# Tuning an antibody Fv against an FHA domain

The target is an FHA domain protein from Streptosporangiales: MNEVGRGGARWRAIVGADPAYYQYMVDQGMLDPERIVFPVGLRRRGVPLEGERVRVGRGNRARGLVPEIDLGGTGGDPAVSQIHAVLLARPGGTWVLIDPGSTNGTTINGTADPIGRDVAVPLNDGDRIYLGAWTVIILQKGWSR

The starting binder was an antibody Fv: VH: QVQLVQSGAEVKKPGSSVKVSCKASGYNVDYHAIHWVRQAPGQGLEWMGWILIGYGYKQYNEKFKGRVTITADKSTSTAYMELSSLRSEDTAVYYCARNNRALDYWGQGTTVTVSS VL: DIQMTQSPSSLSASVGDRVTITCKASQNINKYLAWYQQKPGKAPKSLISSATRLQSGVPSRFSGSGSGTDFTLTISSLQPEDFATYFCQQDSSSTRTFGQGTKVEIK

Structure prediction before any mutation:
Amino acid sequence: MNEVGRGGARWRAIVGADPAYYQYMVDQGMLDPERIVFPVGLRRRGVPLEGERVRVGRGNRARGLVPEIDLGGTGGDPAVSQIHAVLLARPGGTWVLIDPGSTNGTTINGTADPIGRDVAVPLNDGDRIYLGAWTVIILQKGWSR
Amino acid sequence: QVQLVQSGAEVKKPGSSVKVSCKASGYNVDYHAIHWVRQAPGQGLEWMGWILIGYGYKQYNEKFKGRVTITADKSTSTAYMELSSLRSEDTAVYYCARNNRALDYWGQGTTVTVSS
Amino acid sequence: DIQMTQSPSSLSASVGDRVTITCKASQNINKYLAWYQQKPGKAPKSLISSATRLQSGVPSRFSGSGSGTDFTLTISSLQPEDFATYFCQQDSSSTRTFGQGTKVEIK
Repeated sequence: MNEVGRGGARWRAIVGADPAYYQYMVDQGMLDPERIVFPVGLRRRGVPLEGERVRVGRGNRARGLVPEIDLGGTGGDPAVSQIHAVLLARPGGTWVLIDPGSTNGTTINGTADPIGRDVAVPLNDGDRIYLGAWTVIILQKGWSR
Repeated sequence: QVQLVQSGAEVKKPGSSVKVSCKASGYNVDYHAIHWVRQAPGQGLEWMGWILIGYGYKQYNEKFKGRVTITADKSTSTAYMELSSLRSEDTAVYYCARNNRALDYWGQGTTVTVSS
Repeated sequence: DIQMTQSPSSLSASVGDRVTITCKASQNINKYLAWYQQKPGKAPKSLISSATRLQSGVPSRFSGSGSGTDFTLTISSLQPEDFATYFCQQDSSSTRTFGQGTKVEIK
């Protein structure tokens, strides 16, 4: 019986605030630190990647738009678009990243240039997605609990 | 090499529909969206929407208010654009184009003429 | 929608001239701007992505500059094959828009 692979395709996103990314955005003149304050003490949270599509953004609750990775509300990142990024499941349980048209762009792994719009970028275990004023999303393959 | 080959020219009556195909080859359709762009005679370019063929994930220009339907068949690497309730102002050349930071490869265009 | 306004709408120039075309966005689009060349009866051809990035196979006489709202395409020494219509396009928002075009004609 081929039972060996049942747990190996599970992924989650570790969502948090990255102070180095925030400082980079300040240094580049991309945000005003007196208007957008780094959320000291914000804990990382894990969001399982499930289904075929995972939306990332601050949403729009008045219109019923609640992304699976919700970066809105109290403690949210004000520089994140309503739908900033989308993760799409591939056959075989891997994921790709799309930026469908965010205001401020999306970067991966500390590269300076944002990813292309409407280009599917394959994601690997440990990849770091940066968006908004301070948000990092860290991809984690395999489950811990 | 990347190639986008579109279906042939069409002449349509007002109120009918047209469906234009765009067959992609020479790259992995899982990674680059196909955009639809039209150009009326003597006019500029107008973006209609896009689709990722491998996922069926798509977006539309709101201007077309449900008249446009963009679909794909992954098994043939083909994107489709259907425009319904045709009017004379829909007379245009319809292009598909691959996105890679810009629309870097374009189909040859499909002329759609709407006349009574 | 983000409006893209090109200037001029047309211009006449001679081979060897330096040609400058501008594109203004109605709001900040960062560097999410592309330039295209189109000859009559042909599909557009990509010249520049990300405001400044020269596409493969495009002659070095073409260059792009700008960010935010004001962008420029420059042809440093116009060649006979450069007589065409040029379009800018933003992809900052989910709804993409093009400038109205700039026709470059032989003087």

Residues are numbered sequentially along each chain, not by an antibody scheme. Binder residues carry VH or VL, and all others belong to the target. Nothing was measured in a lab: every structure and every outcome here was computed.

The site had two parts. On the target's strands, Val86, Leu88, Val96 and Ile98 formed a hydrophobic patch flanked by Arg53 and Arg90, and the second VH loop lay across it. Beside it were more polar loops, one running through Pro100 and Thr103, another through Arg117 and Asp118. Both antibody chains converged on that last pair.

Each step below was made on the parent, meaning the best design up to that point.

## 1. VH Tyr57Lys/Gln59Trp

With VH Tyr57Lys/Gln59Trp, the binder was predicted to hold the target far less firmly. In the parent, VH Tyr57 rested against target Arg53, Val86 and Leu88, while VH Gln59 only grazed Pro100. The variant could not be placed with confidence, so its contacts are unknown. Lysine would remove a broad ring and bring positive charge near an arginine, and tryptophan might crowd the edge of the site. Either change could be responsible.

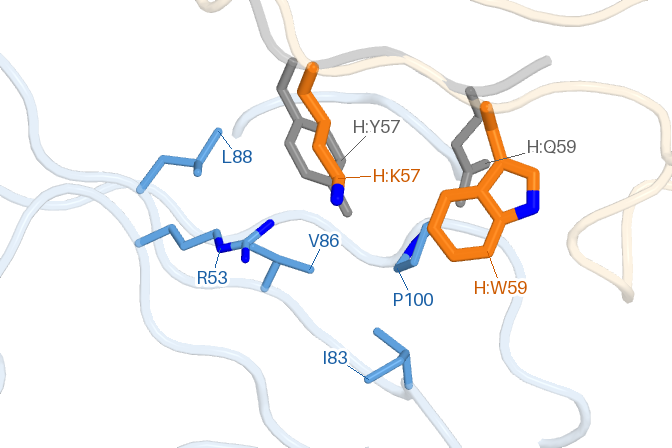
VH Tyr57Lys/Gln59Trp near target Arg53, Val86, Leu88 and Pro100, with old side chains gray, new ones orange and target residues blue. Each close-up shows one of several predicted models, with close polar atoms joined by dashes; some don't hold up in repeat predictions, and the text doesn't count them.

## 2. VH Leu52Ile

Per the model, binding after VH Leu52Ile moved downward relative to the parent. The leucine had nestled against target Ile98, and the isoleucine variant had no reliable pose. The two side chains are equally large and similarly greasy, but isoleucine branches closer to the backbone. That suggests shape mattered here as well as hydrophobicity.

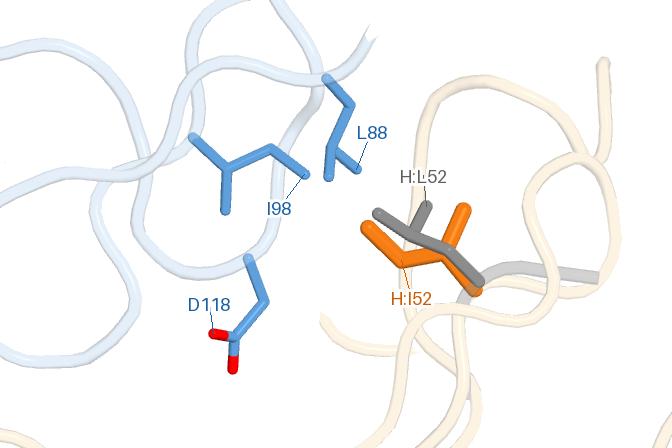
VH Leu52Ile with target Leu88, Ile98 and Asp118.

## 3. VL Asp91Tyr

Predicted binding strength for the VL Asp91Tyr variant seemed far lower than for the parent. VL Asp91 had lain against target Arg117 and hydrogen-bonded to it through its own backbone. Tyrosine keeps those backbone atoms, yet no convincing complex emerged. The ring may have been too large for the space, and losing a negative charge near the arginine may have added to the cost.

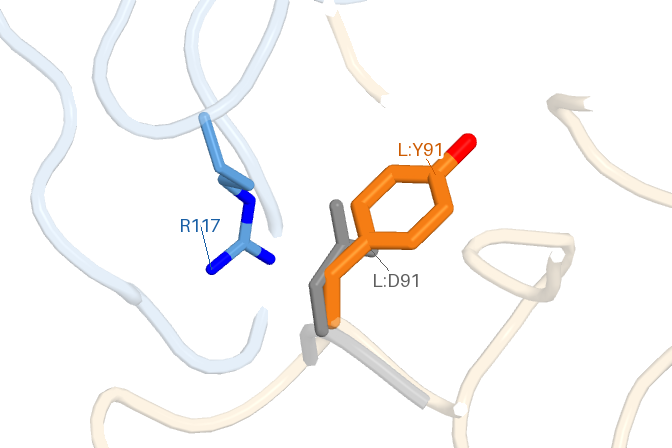
VL Asp91Tyr beside target Arg117, with the variant laid onto the parent's pose.

## 4. VH Tyr55Arg/VL Arg96Lys

With VH Tyr55Arg/VL Arg96Lys, the modelled grip on the target was much weaker. VH Tyr55 had covered target Leu88, Arg90 and Val96 and hydrogen-bonded to Arg90. VL Arg96 had bridged two target loops, with a salt bridge to Asp118 and a hydrogen bond to the Pro100 backbone.

The variant's pose was uncertain. An arginine at VH 55 could repel Arg90, and lysine at VL 96 keeps the charge but lacks the forked tip suited to reaching two partners. The effects cannot be separated.

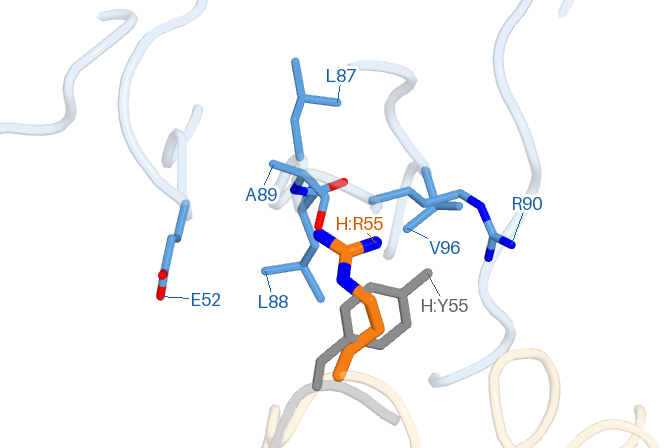
VH Tyr55Arg near target Leu88, Arg90 and Val96, with the variant laid onto the parent's pose.

## 5. VH Asp30Leu

After VH Asp30Leu, computed binding fell below the parent's. The aspartate had formed a salt bridge with target Arg90, whereas leucine only brushed Arg90 and Ala120. In this parent, the likely cost was giving up a charge pair without gaining useful hydrophobic packing.

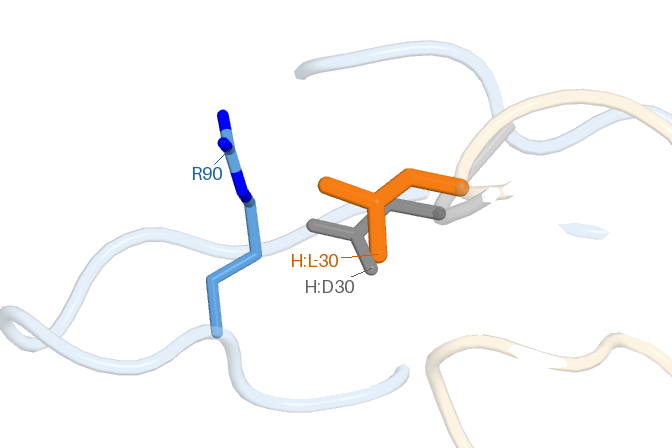
VH Asp30Leu beside target Arg90.

## 6. VL Asn30Ser

Predicted binding strength for the VL Asn30Ser variant seemed about level with the parent's. Asparagine had hydrogen-bonded to the backbone of target Thr103, and the shorter serine made no consistent contact. That bond apparently contributed little, perhaps because water can satisfy such polar groups about as well. The parent kept its asparagine.

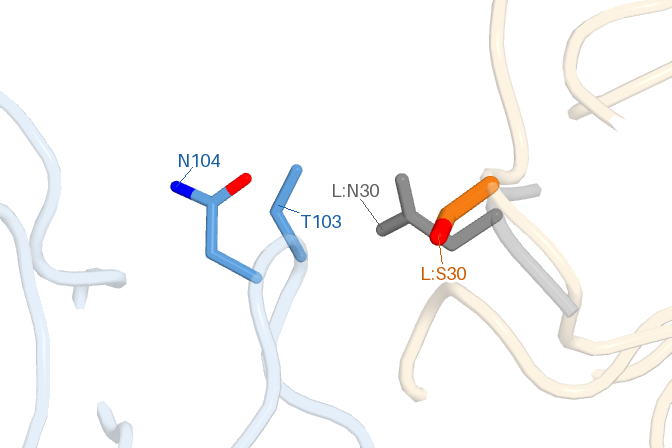
VL Asn30Ser near target Thr103 and Asn104.

## 7. VH Tyr55Pro

With VH Tyr55Pro, the binder was expected to hold the target far more loosely, and it had no dependable pose. Proline cannot span target Leu88, Arg90 and Val96 as the tyrosine did, and it has no hydroxyl for Arg90. It also constrains the backbone, so a distorted loop may have compounded the lost packing.

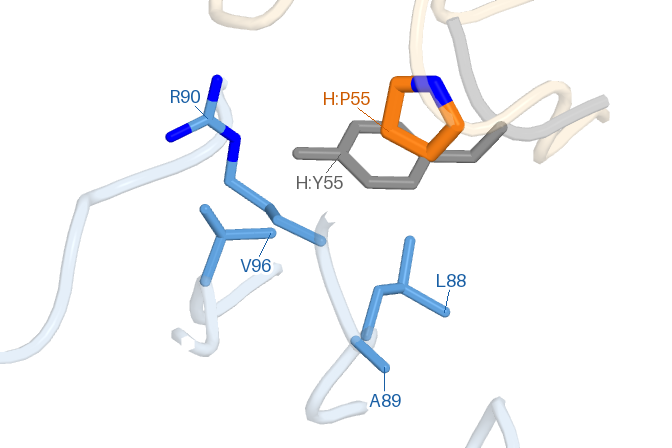
VH Tyr55Pro with target Leu88, Ala89, Arg90 and Val96.

## 8. VL Ser92Leu

Per the model, VL Ser92Leu sent binding sharply downward from the parent. VL Ser92 had hydrogen-bonded to target Arg117 through its backbone, which leucine could in principle also do. With no trustworthy pose for the variant, the contacts do not explain the drop. One possibility is that a larger, greasy side chain fitted poorly against the polar target loops.

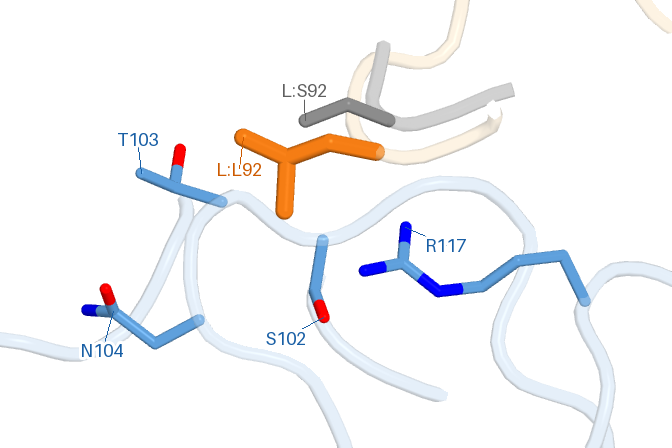
VL Ser92Leu among target Ser102, Thr103, Asn104 and Arg117.

## 9. VL Arg96Tyr

The VL Arg96Tyr variant looked far weaker than the parent in predicted binding, and its placement was unresolved. A neutral, rigid tyrosine cannot replace the salt bridge to target Asp118 and would probably struggle to reach the Pro100 backbone in the same way. Made alone, this change pointed to the arginine as an anchor.

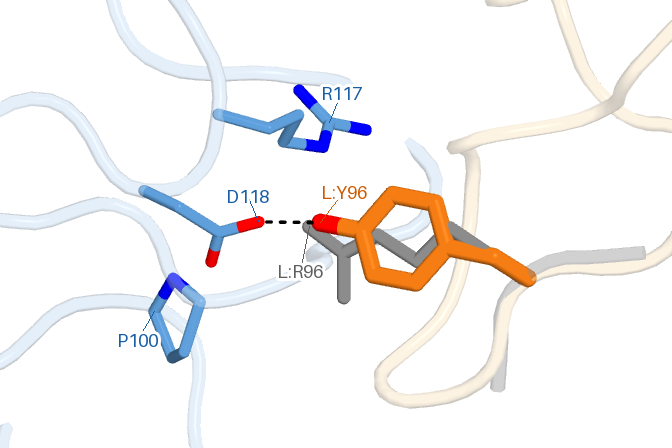
VL Arg96Tyr with target Pro100, Arg117 and Asp118.

## 10. VH Tyr55Gln/VL Arg96Asn

With VH Tyr55Gln/VL Arg96Asn, the predicted hold on the target was far less firm. Again the model settled on no clear pose. Both amides can form hydrogen bonds, but glutamine offers little flat surface to target Leu88 and Val96, and asparagine lacks the reach and charge that paired with Asp118. Polarity alone seemed a poor substitute, although the blame cannot be divided.

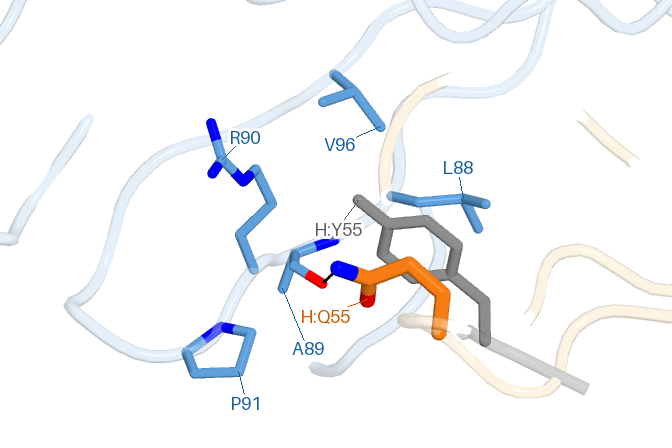
VH Tyr55Gln near target Leu88, Arg90 and Val96.

## 11. VH Asn99Ala/VL Arg53Lys

After VH Asn99Ala/VL Arg53Lys, modelled binding moved upward from the parent. VH Asn99 had hydrogen-bonded to the backbone of target Arg117, while alanine only lightly touched Arg117, Asp118 and Val119. VL Arg53 had made no lasting contact, but lysine formed a salt bridge with target Asp113.

The new charge pair may have helped, or the smaller VH side chain may have let the target loop settle more comfortably. Neither change was tested alone, and both were carried into the new parent.

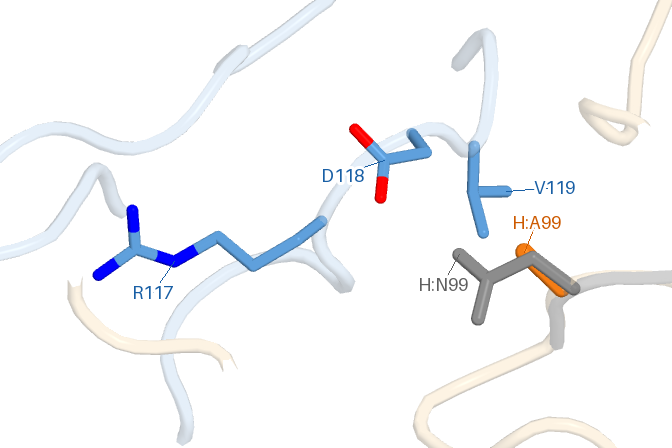
VH Asn99Ala beside target Arg117, Asp118 and Val119.

## 12. VH Ala33Gly

Predicted binding strength for the VH Ala33Gly variant seemed higher than for the parent. Alanine had pressed against target Asp118 and shared a backbone-to-backbone hydrogen bond with it. Glycine gave up the packing but kept the bond, and the added room or flexibility may have eased the fit.

Nearby, VH Tyr31 regained a hydrogen bond to target Arg90 that the starting design had also made. VH Asp30 lost its salt bridge to the same arginine, so that pair was apparently dispensable here. The glycine was carried forward.

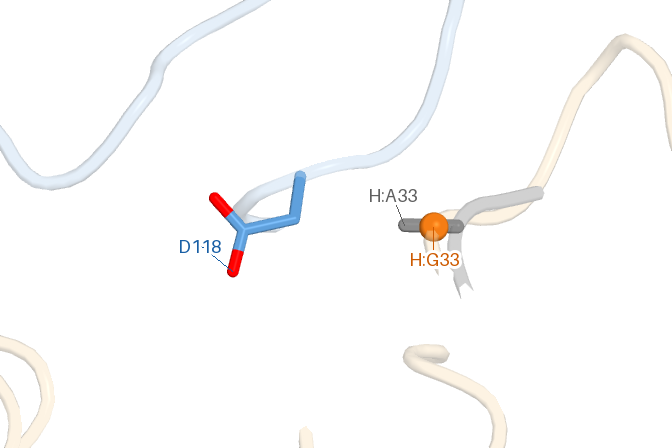
VH Ala33Gly beside target Asp118.

## 13. VL Ser94Arg

With VL Ser94Arg, the binder was predicted to hold the target less firmly. Serine and arginine both merely skimmed target Pro100 and Gly101, so the long, charged side chain found no partner.

Elsewhere, VH Trp50 lost its packing against Pro100. Meanwhile the VH Asp30 salt bridge to Arg90 returned, VH Arg101 packed against Gly116, and VL Tyr32 hydrogen-bonded to Arg117. These mixed shifts do not clearly explain the decline, and they show that added contacts need not improve a prediction.

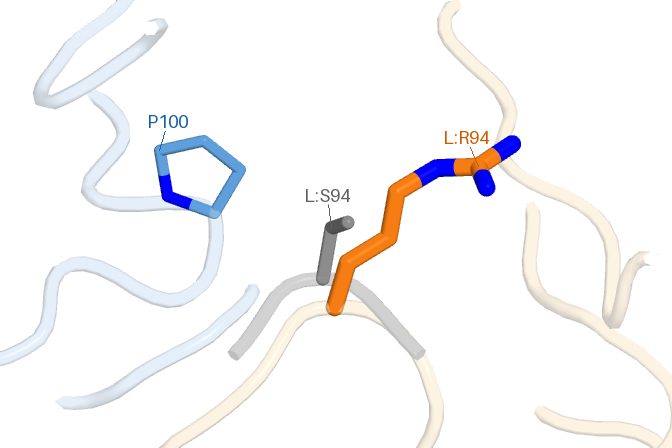
VL Ser94Arg near target Pro100.

## 14. VH Tyr55Arg/VL Asn28Arg

Per the model, binding after VH Tyr55Arg/VL Asn28Arg dropped far below the parent's, leaving no credible pose. VH Tyr55 had still been lying on target Leu88, Arg90 and Val96, whereas VL Asn28 had no regular contact to lose. That makes the lost ring, and the positive charge introduced near Arg90, the likelier cause. A contribution from the VL change cannot be excluded.

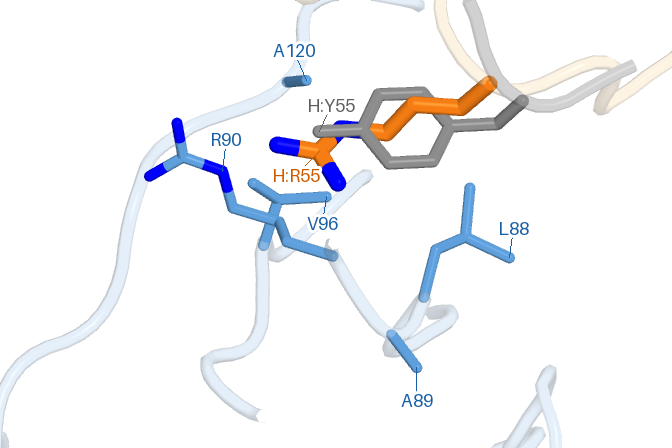
VH Tyr55Arg near target Leu88, Arg90, Val96 and Ala120, with the variant laid onto the parent's pose.

## 15. VH Gly33Asn/Tyr55Lys

Computed binding strength for the VH Gly33Asn/Tyr55Lys variant seemed much lower than for the parent, and the complex was poorly defined. Asparagine added bulk where the backbone of VH Gly33 met that of target Asp118. Lysine replaced the ring over Leu88, Arg90 and Val96 with a flexible cation. Both are plausible liabilities, but this pair cannot tell them apart.

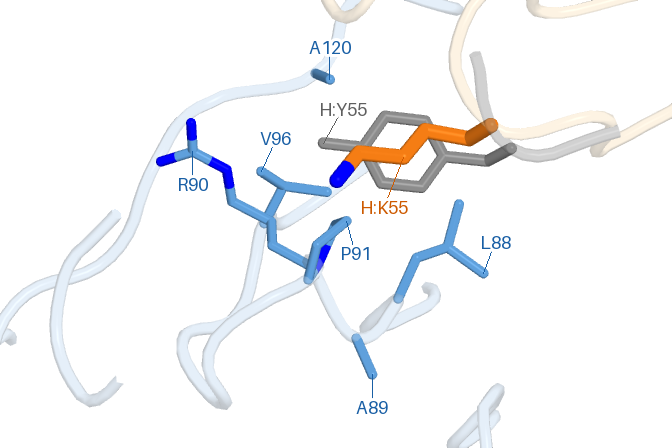
VH Tyr55Lys near target Leu88, Arg90 and Val96, with the variant laid onto the parent's pose.

## 16. VH Asn100Gly

With VH Asn100Gly, the binder was predicted to hold the target more firmly. Asparagine had only grazed target Val119, and glycine made similarly faint contact with Arg117 and Val119. The clearer differences lay elsewhere: VH Ala99 now packed against Asp118, and the VL Ser92 backbone gained a hydrogen bond to Thr103. Removing the side chain may have let the third VH loop relax and both chains seat better. This change was kept.

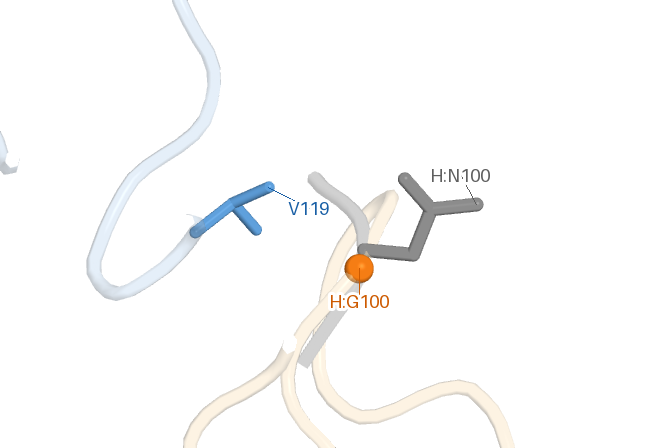
VH Asn100Gly near target Val119.

## The resulting design

The best design combined VH Ala33Gly/Asn99Ala/Asn100Gly with VL Arg53Lys. It had a confidently modelled interface and far better predicted binding than the start.

Its sequence was: VH: QVQLVQSGAEVKKPGSSVKVSCKASGYNVDYHGIHWVRQAPGQGLEWMGWILIGYGYKQYNEKFKGRVTITADKSTSTAYMELSSLRSEDTAVYYCARAGRALDYWGQGTTVTVSS VL: DIQMTQSPSSLSASVGDRVTITCKASQNINKYLAWYQQKPGKAPKSLISSATKLQSGVPSRFSGSGSGTDFTLTISSLQPEDFATYFCQQDSSSTRTFGQGTKVEIK

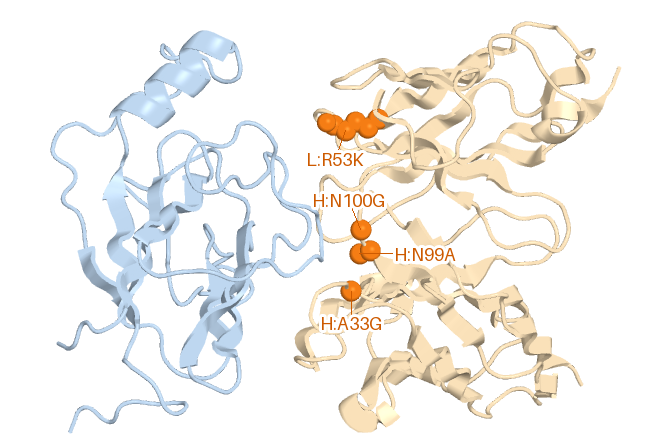
The final complex, with the target pale blue, the binder pale orange and side chains that differ from the start as orange spheres.

## What this target wants

On the strands, the predictions favor broad, well-fitted hydrophobic side chains: VH Tyr55 over target Leu88, Arg90 and Val96, VH Tyr57 over Arg53, Val86 and Leu88, and VH Leu52 against Ile98. Every variant that replaced one of them fared worse, though VH Tyr57 was changed only as part of a pair.

At the loops, they favor VL Arg96 linking target Asp118 to the Pro100 backbone, with compact VL Asp91 and VL Ser92 against Arg117 and Thr103. VH Tyr31, VH His35, VH Trp50 and VL Tyr32 also carried the final interface but were never varied. Around target Arg117 to Val119, small residues were preferred: glycine at VH 33 and VH 100, and possibly alanine at VH 99. The case for VL Lys53 is less certain, since it arrived with VH Ala99 and its salt bridge was not among the final contacts.

The predictions argue against trading the VH tyrosines for positive charges near the target's arginines, replacing VL Arg96, or adding bulk at VL 91, VL 92 and VL 94. They favor keeping the anchors and giving the target's Asp118 loop room to sit close.